Editing a nanobody against an SprT-like protein

The starting design is a nanobody of 114 residues, set against an SprT-like domain-containing protein from Acholeplasma laidlawii. Every structure and change in binding here is computed, not measured. Residues are numbered sequentially along each chain, not by an antibody scheme.

Target: MNNEKIIDIGTQIVSKILDFPIPELYIIEQSKLPNKEITGIYSFGENEIIFNEEWVNRSQWIEVIITVFHEMRHAYQGYCIRTKNRESAETIKAWESEINCYIMPSGKNNGIDDKSYLTQEIEIDAIAFAHWIVKKEFDLKTVIPDLIKKKVNEKIKTFEIIGITQINL

Starting design: QVQLVETGGGLVQPGGSLRLSCTASGFSVSIKAMTWYRQAPGKQRELVAVIFSLSGLKNYTDSVRGRFTISRDNTKNMVYLQMNSLKPEDTAVYYCNVFQGSSWGQGTQVTVSS

Predicted complex (target, then binder):
């Protein structure tokens, strides 16, 4: 299965689990991206996800789908902010505040040590969600940076409640 | 030790139906994405259907969409492929596997011929 199909499947998985519409998706040549280190990025302002074409073509399927889950979680955060729904008002306000002061990753291939980027709550939420989905859909693991591991593990517990509710419904 | 055993293949006329079964051992089908693949003579193995464990999402190759249904029974640790409105082009050996898995069983032969 090619990685363009993996993107399509990954977006459908998250849209089904979280019950929200899939944003516009684009695969764009690396030379047209503002930063060549970008793999995938969700734009809160445009409600779209952009993937780096060269990265999509060279990467293993698991790396691609982890990025899809991560960016789709950001799309969900944006959906909650726009609709004022699905999450507590406290959570939505915290996400919205952080988006207004968002810190981009440093652009280095070692994002694991990028403290300012990783400690943002919207990123911890997306990392935790991607780890949880990969475990639950495929019984596989992701790498969680040591710096945020405690916060990520606490966040994963909240997703276990969501999974239980959807199974029982 | 992981094992996947496919059964339920056979000879059937065009327009007929078959139900394939996959018995899994060594792991639970409830925690892995499960797939059916097929390989026709002289062709590469192709994905037919997938069912995802958490979302319950099902996806199919275009040539079987609307005719085939993947399902699972977590209590029996089994995966199924219900095949309806069979065509001669569906003739193949059918395999179940874990999504993106690399180890294959013997498969089950499906032959659609008048």
């Amino acid at each position: 299965m090619n990685n363009e199909k993996i993107i399509d499947i990954g977006t459908q998985i998250v849209s089904k689990i979280l019950d929200f519409p899939i944003p516009e998706l684009y695969i764009i040549e690396q030379s047209k991206l503002p930063n060549k280190e970008i793999t995938g990025i969700y734009s809160f302002g445009e409600n779209e996800i952009i993937f780096n074409e060269e990265w999509v073509n060279r990467s293993q399927w698991i790396e691609v789908i982890i990025t899809v889950f991560h960016e789709m979680r950001h799309a969900y955060q944006g959906y909650c902010i726009r609709t004022k729904n699905r999450e507590s008002a406290e959570t939505i306000k915290a996400w919205e505040s952080e988006i207004n002061c968002y810190i981009m990753p440093s652009g280095k291939n070692n994002g694991i040590d990028d403290k300012s980027y990783l400690t943002q709550e919207i990123e911890i939420d997306a990392i935790a969600f991607a780890h949880w989905i990969v475990k639950k859909e495929f019984d596989l693991k992701t790498v969680i940076p040591d710096l945020i591991k405690k916060k990520v593990n606490e966040k994963i517990k909240t997703f276990e409640i969501i999974g239980i509710t959807q199974i029982n419904l | 030790q992981v094992q996947l055993v496919e059964t339920g293949g056979g000879l059937v006329q065009p327009g007929g139906s078959l139900r394939l079964s996959c018995t899994a051992s060594g792991f639970s089908v409830s925690i892995k994405a499960m797939t059916w693949y097929r390989q026709a003579p002289g062709k590469q193995r192709e994905l037919v259907a997938v069912i995802f464990s958490l979302s319950g999402l099902k996806n199919y190759t275009d040539s079987v969409r609307g005719r085939f249904t993947i399902s699972r029974d977590n209590t029996k640790n089994m995966v199924y492929l219900q095949m309806n409105s069979l065509k001669p082009e569906d003739t193949a050996v059918y395999y179940c596997n874990v999504f993106q898995g690399s180890s294959w069983g013997q498969g089950t032969q499906v032959t659609v011929s008048s």

The binder sits on a mostly helical surface. Its CDR2 loop, from Phe52 to Leu57, reaches from the target's Ile9, Ile13 and Ile17 across to Lys136, Glu137 and Phe138. CDR1 meets the target's Glu137 to Asp139, while CDR3 lies by the target's Met1, Ile6 and Trp61. Each step edits the binder and is compared with the incumbent, the best design so far.

Does changing phenylalanine 52 to leucine and glycine 56 to lysine improve, impair or maintain binding?

Prediction: It likely impairs binding severely. In the incumbent, Phe52 rests against the target's Ile9, Ile13 and Phe138, and Gly56 grazes the target's Lys16. The variant cannot be placed reliably. Leucine may underfill the hydrophobic patch, or the new lysine may repel Lys16, but the two edits cannot be separated.

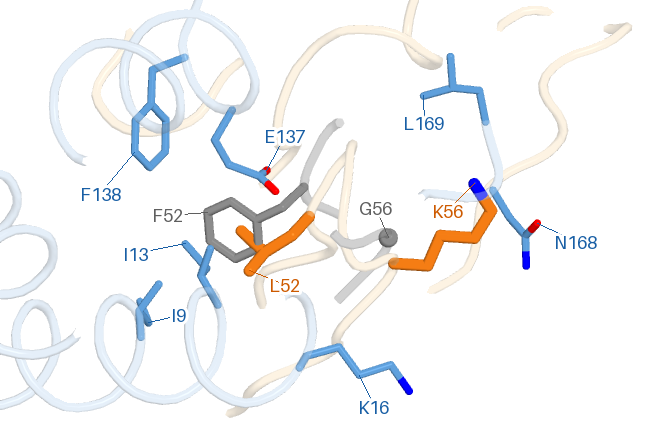
Phenylalanine 52 to leucine and glycine 56 to lysine near the target's Ile13, Lys16 and Phe138, with old side chains gray, new ones orange and target residues blue. The close-ups each come from a single predicted structure, whose polar contacts are dashed; the description keeps to bonds found in a majority of the models.

With phenylalanine 52 to leucine and serine 55 to alanine, is binding increased, decreased or unchanged?

Prediction: Greatly decreased. Again no dependable pose emerges. Besides giving up the ring at 52, this variant lacks the Ser55 hydroxyl that hydrogen-bonds to the target's Glu137. Leu52 is common to both setbacks and is therefore suspect, though it is never tested alone.

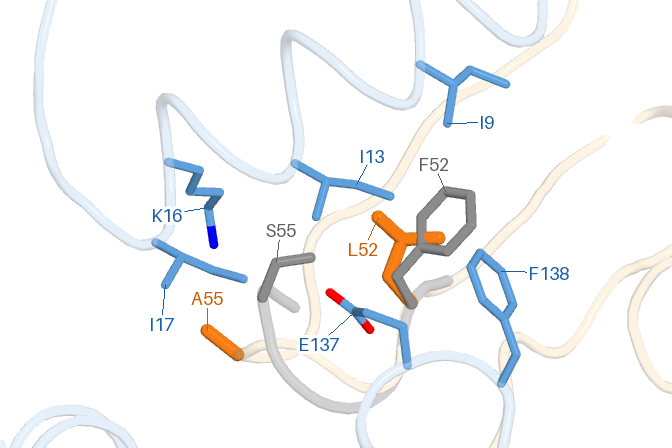
Serine 55 to alanine and phenylalanine 52 to leucine, overlaid on the incumbent's pose by the target's Ile13, Glu137 and Phe138.

How does leucine 57 to glutamine rate: helpful, harmful or neutral?

Prediction: Very harmful. Leu57, in CDR2, lies against the target's Gln12, Ile13 and Lys16, and with glutamine the binder has no convincing placement. A polar amide is probably a poor cover for Ile13 and the hydrocarbon stems of its neighbours.

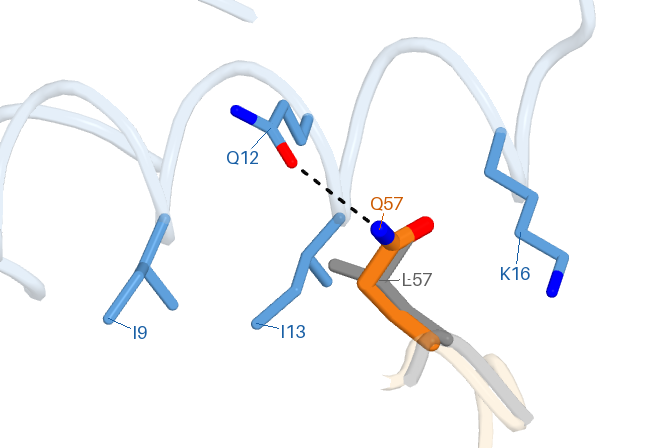
Leucine 57 to glutamine beside the target's Gln12, Ile13 and Lys16.

Are serine 53 to threonine and glycine 56 to glutamate tolerated without loss of affinity?

Prediction: Yes, with affinity about unchanged. Thr53 keeps serine's hydrogen bonds to the backbone of the target's Lys136 and Glu137 and adds another to Glu137. Glu56 bonds to the target's Lys16 through its backbone, without forming a salt bridge. Elsewhere, the binder's Ser55 reaches Ile13 while its Ile31 leaves Asp139. The changes bring no net gain, and the starting design remains the incumbent.

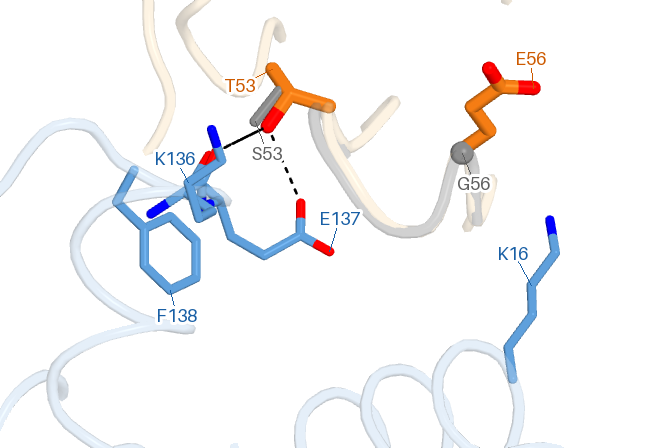
Serine 53 to threonine and glycine 56 to glutamate with the target's Lys16, Lys136 and Glu137.

Would you expect serine 55 to tyrosine to destabilise the complex?

Prediction: Yes, the complex is likely much less stable. Ser55 fits against the target's Ile17, bonding through its backbone to Lys16 and Glu137 and through its hydroxyl to Glu137. The tyrosine variant yields no trustworthy pose, which suggests that a large ring cannot fit this closely bonded spot.

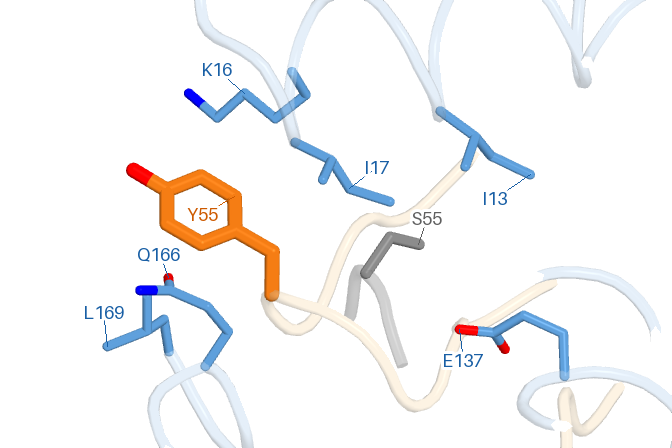
Serine 55 to tyrosine among the target's Lys16, Ile17 and Glu137.

Is asparagine 59 to histidine likely to improve, impair or maintain binding?

Prediction: It likely improves binding. Asn59, at the end of CDR2, only skims the target's Lys5, Ile9 and Gln12, whereas His59 settles against Ile9. The flat ring plausibly covers that hydrophobic side chain better than a short amide does. This variant becomes the incumbent.

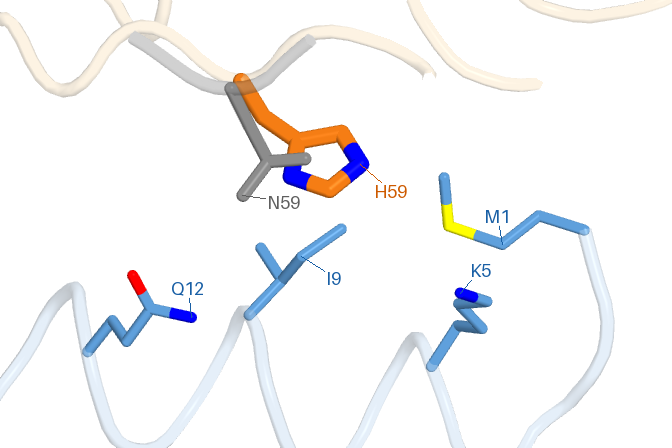
Asparagine 59 to histidine near the target's Lys5, Ile9 and Gln12.

Do isoleucine 31 to lysine and glycine 56 to serine leave binding increased, decreased or unchanged?

Prediction: Essentially unchanged. Ile31, in CDR1, leans on the target's Asp139, but Lys31 merely brushes the stretch from Lys136 to Asp139 and makes no salt bridge. Ser56 gains a backbone hydrogen bond to the target's Lys16. The loss and gain may cancel, or both may matter little. Neither edit is kept.

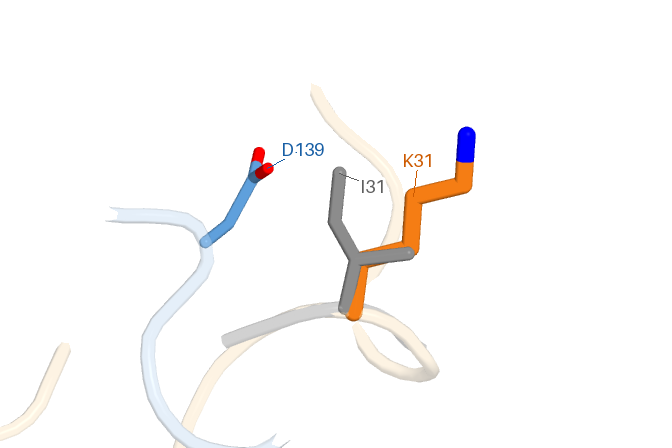
Isoleucine 31 to lysine next to the target's Asp139.

Do isoleucine 31 to glutamate and serine 53 to tryptophan help, hurt or make no difference?

Prediction: They hurt. Glu31 loses the close contact with the target's Asp139 and puts like charges near each other. Trp53 reaches the target's Ile167 and keeps its own backbone bond to Glu137, but loses serine's side-chain bonds. The binder's Ser55 also drops its bond to Lys16, despite some new packing by Phe52 and Ser55. Charge, bulk or both could be responsible.

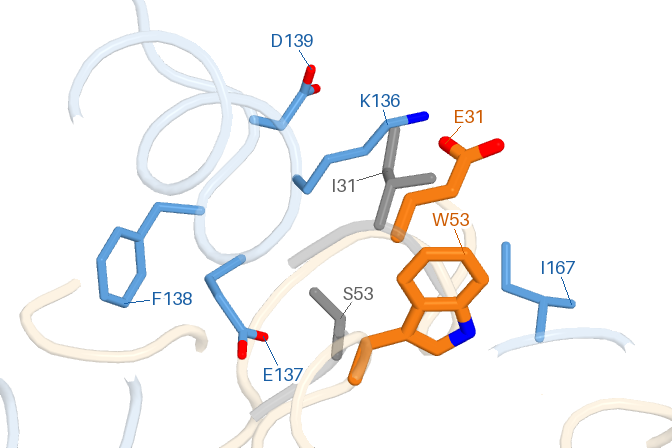
Isoleucine 31 to glutamate and serine 53 to tryptophan with the target's Glu137, Asp139 and Ile167.

Can the binder take lysine 32 to phenylalanine without losing affinity?

Prediction: No, much affinity is lost. Lys32, in CDR1, forms a salt bridge with the target's Asp139, and Phe32 can only lie against it. CDR2 contacts shift too: Phe52 and Ser53 gain contacts with Glu137, but Ser53 loses its bond to that residue's backbone and Ser55 its bond to Lys16. Replacing a carboxylate's charged partner with a nonpolar ring is a likely cause.

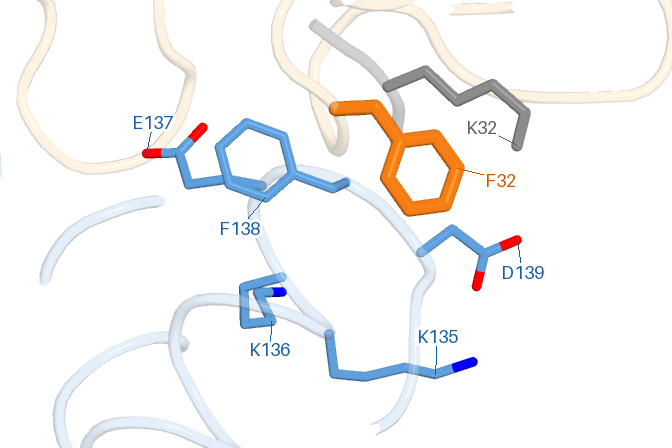
Lysine 32 to phenylalanine beside the target's Glu137, Phe138 and Asp139.

Should leucine 54 to phenylalanine destabilise the complex?

Prediction: No, the complex is likely stabilised. Leu54, in CDR2, nestles among the target's Ile17, Trp132, Lys136 and Glu137. Phe54 retains these contacts and the backbone bond to Glu137, and also reaches Ile133 and Ile167. The larger ring appears to fill a hydrophobic pocket more completely. It joins His59 in the new incumbent.

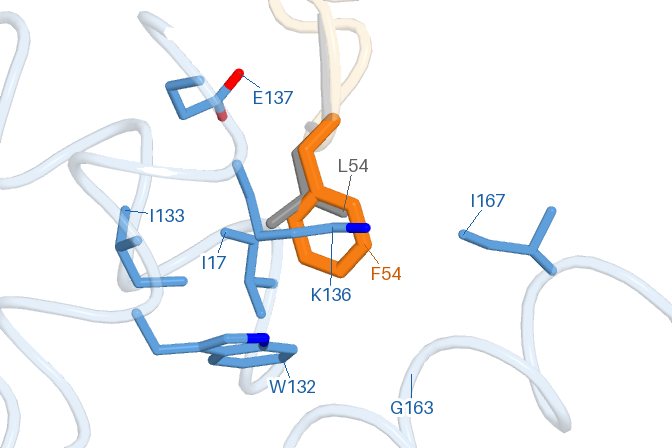
Leucine 54 to phenylalanine among the target's Ile17, Trp132, Ile133 and Ile167.

Will phenylalanine 54 to asparagine improve, impair or maintain binding?

Prediction: It likely impairs binding sharply. Asn54 stays by the target's Lys136 and Glu137 and even adds a hydrogen bond to Glu137, but loses Ile17, Trp132, Ile133 and Ile167. The polar bond apparently cannot repay the cost of emptying the pocket.

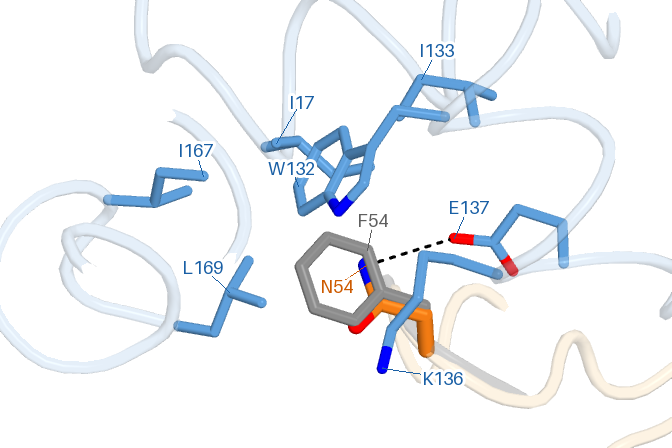
Phenylalanine 54 to asparagine with the target's Ile17, Trp132, Lys136 and Glu137.

Is binding increased, decreased or unchanged by phenylalanine 54 to arginine?

Prediction: Decreased by a wide margin. The ring's pocket contacts give way to a complex with no well-defined arrangement. Arginine has length to spare, but its charge probably suits the target's isoleucines poorly. Taken with asparagine, it suggests that this position needs hydrophobic character as well as size.

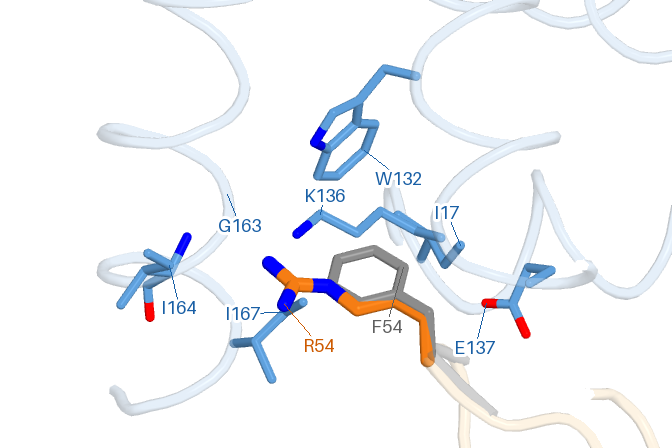
Phenylalanine 54 to arginine near the target's Ile17, Trp132 and Ile167.

How would you rate serine 55 to tyrosine with glutamine 100 to threonine: helps, hurts or neutral?

Prediction: The pair hurts badly. In the incumbent, Ser55 bonds to the target's Lys16 and Glu137, and Gln100, in CDR3, touches the target's Trp61. The variant's position is uncertain. Tyr55 has already had this effect alone, so little can be learned about Thr100.

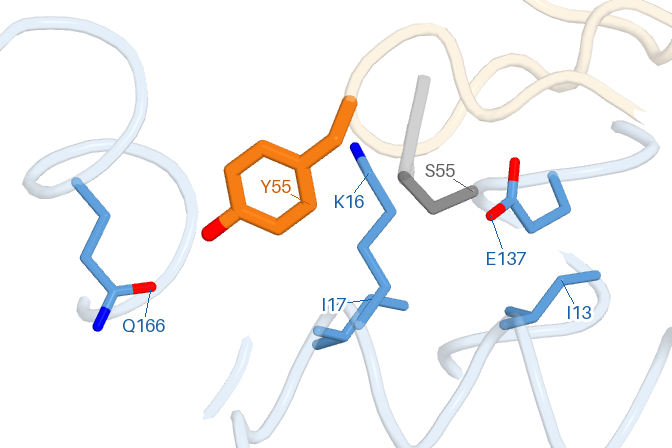
Serine 55 to tyrosine, overlaid on the incumbent's pose by the target's Lys16, Ile17 and Glu137.

Is affinity preserved after isoleucine 31 to arginine and serine 53 to alanine?

Prediction: Yes, and it even improves. Arg31 keeps the contact with the target's Asp139 and adds a hydrogen bond between their backbones. Ala53 gives up serine's side-chain bonds but sits against Glu137 and retains its backbone bond there, so the hydroxyl seems dispensable. Arginine's charge may suit this acidic stretch, though it forms no salt bridge and the earlier variant with lysine shows no gain. Neither edit can be credited alone, and both pass into the incumbent.

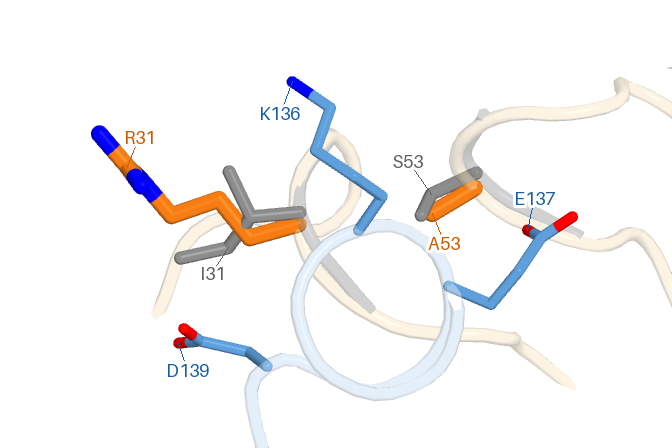
Isoleucine 31 to arginine and serine 53 to alanine with the target's Lys136, Glu137 and Asp139.

Would you expect alanine 33 to leucine and phenylalanine 52 to glutamate to destabilise the complex?

Prediction: Yes, and likely by a great deal. Ala33, in CDR1, touches the target's Phe138 and shares a backbone hydrogen bond with Glu137, while Phe52 covers Ile9, Ile13 and Phe138. No credible pose is found after the edits. Leucine may crowd the backbone pairing, and glutamate would bring charge onto a hydrophobic patch. Either could be enough.

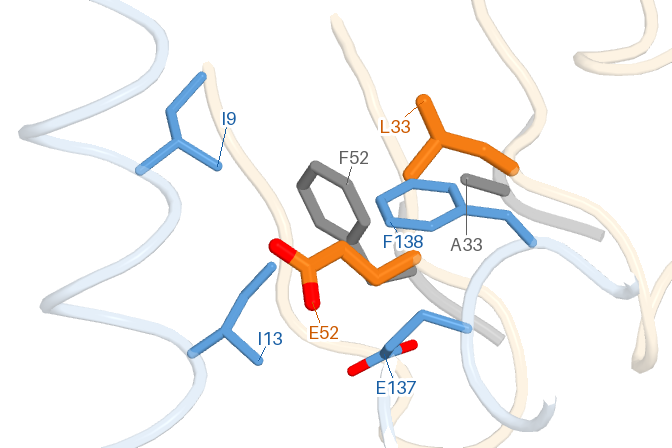
Phenylalanine 52 to glutamate and alanine 33 to leucine, overlaid on the incumbent's pose by the target's Ile9, Ile13 and Phe138.

Does phenylalanine 52 to tryptophan improve, impair or maintain binding?

Prediction: It likely impairs binding heavily. Trp52 touches the same target residues, Ile9, Ile13 and Phe138, while the binder's Phe54 loses Ile133. The bigger ring may nudge the loop out of place, but the contacts do not account for so large a drop.

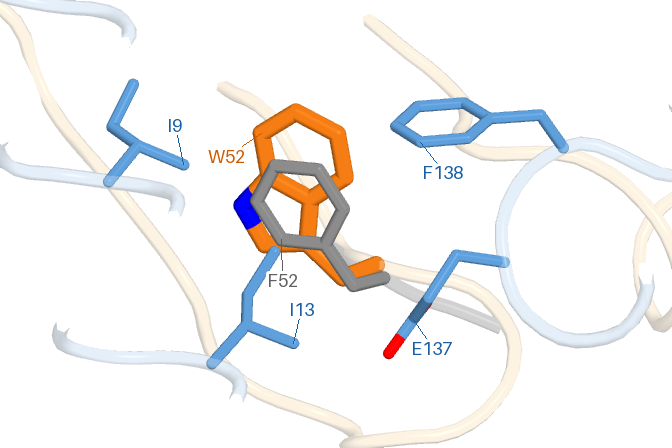
Phenylalanine 52 to tryptophan against the target's Ile9, Ile13 and Phe138.

With glutamine 100 to arginine, is binding increased, decreased or unchanged?

Prediction: About unchanged. Arg100 stays against the target's Trp61 and adds a hydrogen bond to the backbone of Met1. Meanwhile, the binder's framework Leu47 loses Met1 and its Phe99 loses Ile6. This looks like an even trade, and the incumbent stays.

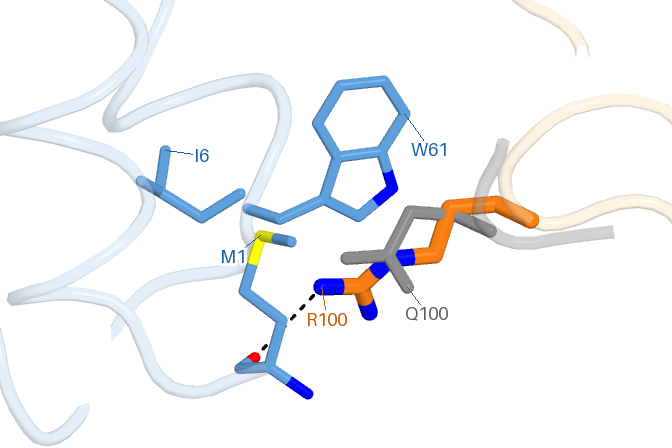
Glutamine 100 to arginine near the target's Met1, Ile6 and Trp61.

The best design overall carries isoleucine 31 to arginine, serine 53 to alanine, leucine 54 to phenylalanine and asparagine 59 to histidine. It is predicted to bind far better than the start, with a confidently modelled interface.

Final design: QVQLVETGGGLVQPGGSLRLSCTASGFSVSRKAMTWYRQAPGKQRELVAVIFAFSGLKHYTDSVRGRFTISRDNTKNMVYLQMNSLKPEDTAVYYCNVFQGSSWGQGTQVTVSS

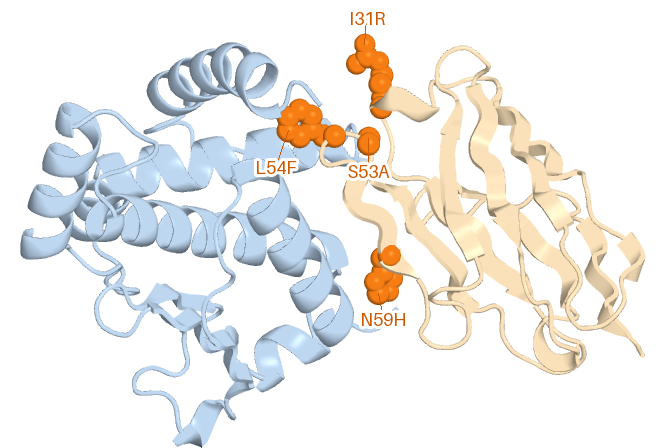
The whole final complex, with the target pale blue, the binder pale orange and side chains that differ from the start shown as orange spheres.

For this target, the predictions favor a binder whose CDR2 covers hydrophobic surface with well-sized side chains. That means phenylalanine at 52 over the target's Ile9, Ile13 and Phe138, phenylalanine at 54 in the pocket by Ile17 and Trp132, leucine at 57 against Ile13, and histidine at 59 on Ile9. Small residues at 33, 53 and 55 accompany backbone hydrogen bonds to the target's Glu137. Near the target's Asp139, the favored design has arginine at 31, introduced with alanine at 53, and retains lysine at 32, although that salt bridge is absent from the final model. The binder's Phe99 and Leu47 also make contact but are untested, and positions 56 and 100 appear to allow some variation.

The predictions argue against polar or charged residues at 54, glutamine at 57, tyrosine at 55, phenylalanine at 32 and any of the replacements tried at 52, where only tryptophan is tested alone. An added hydrogen bond is not expected to make up for a vacated hydrophobic pocket.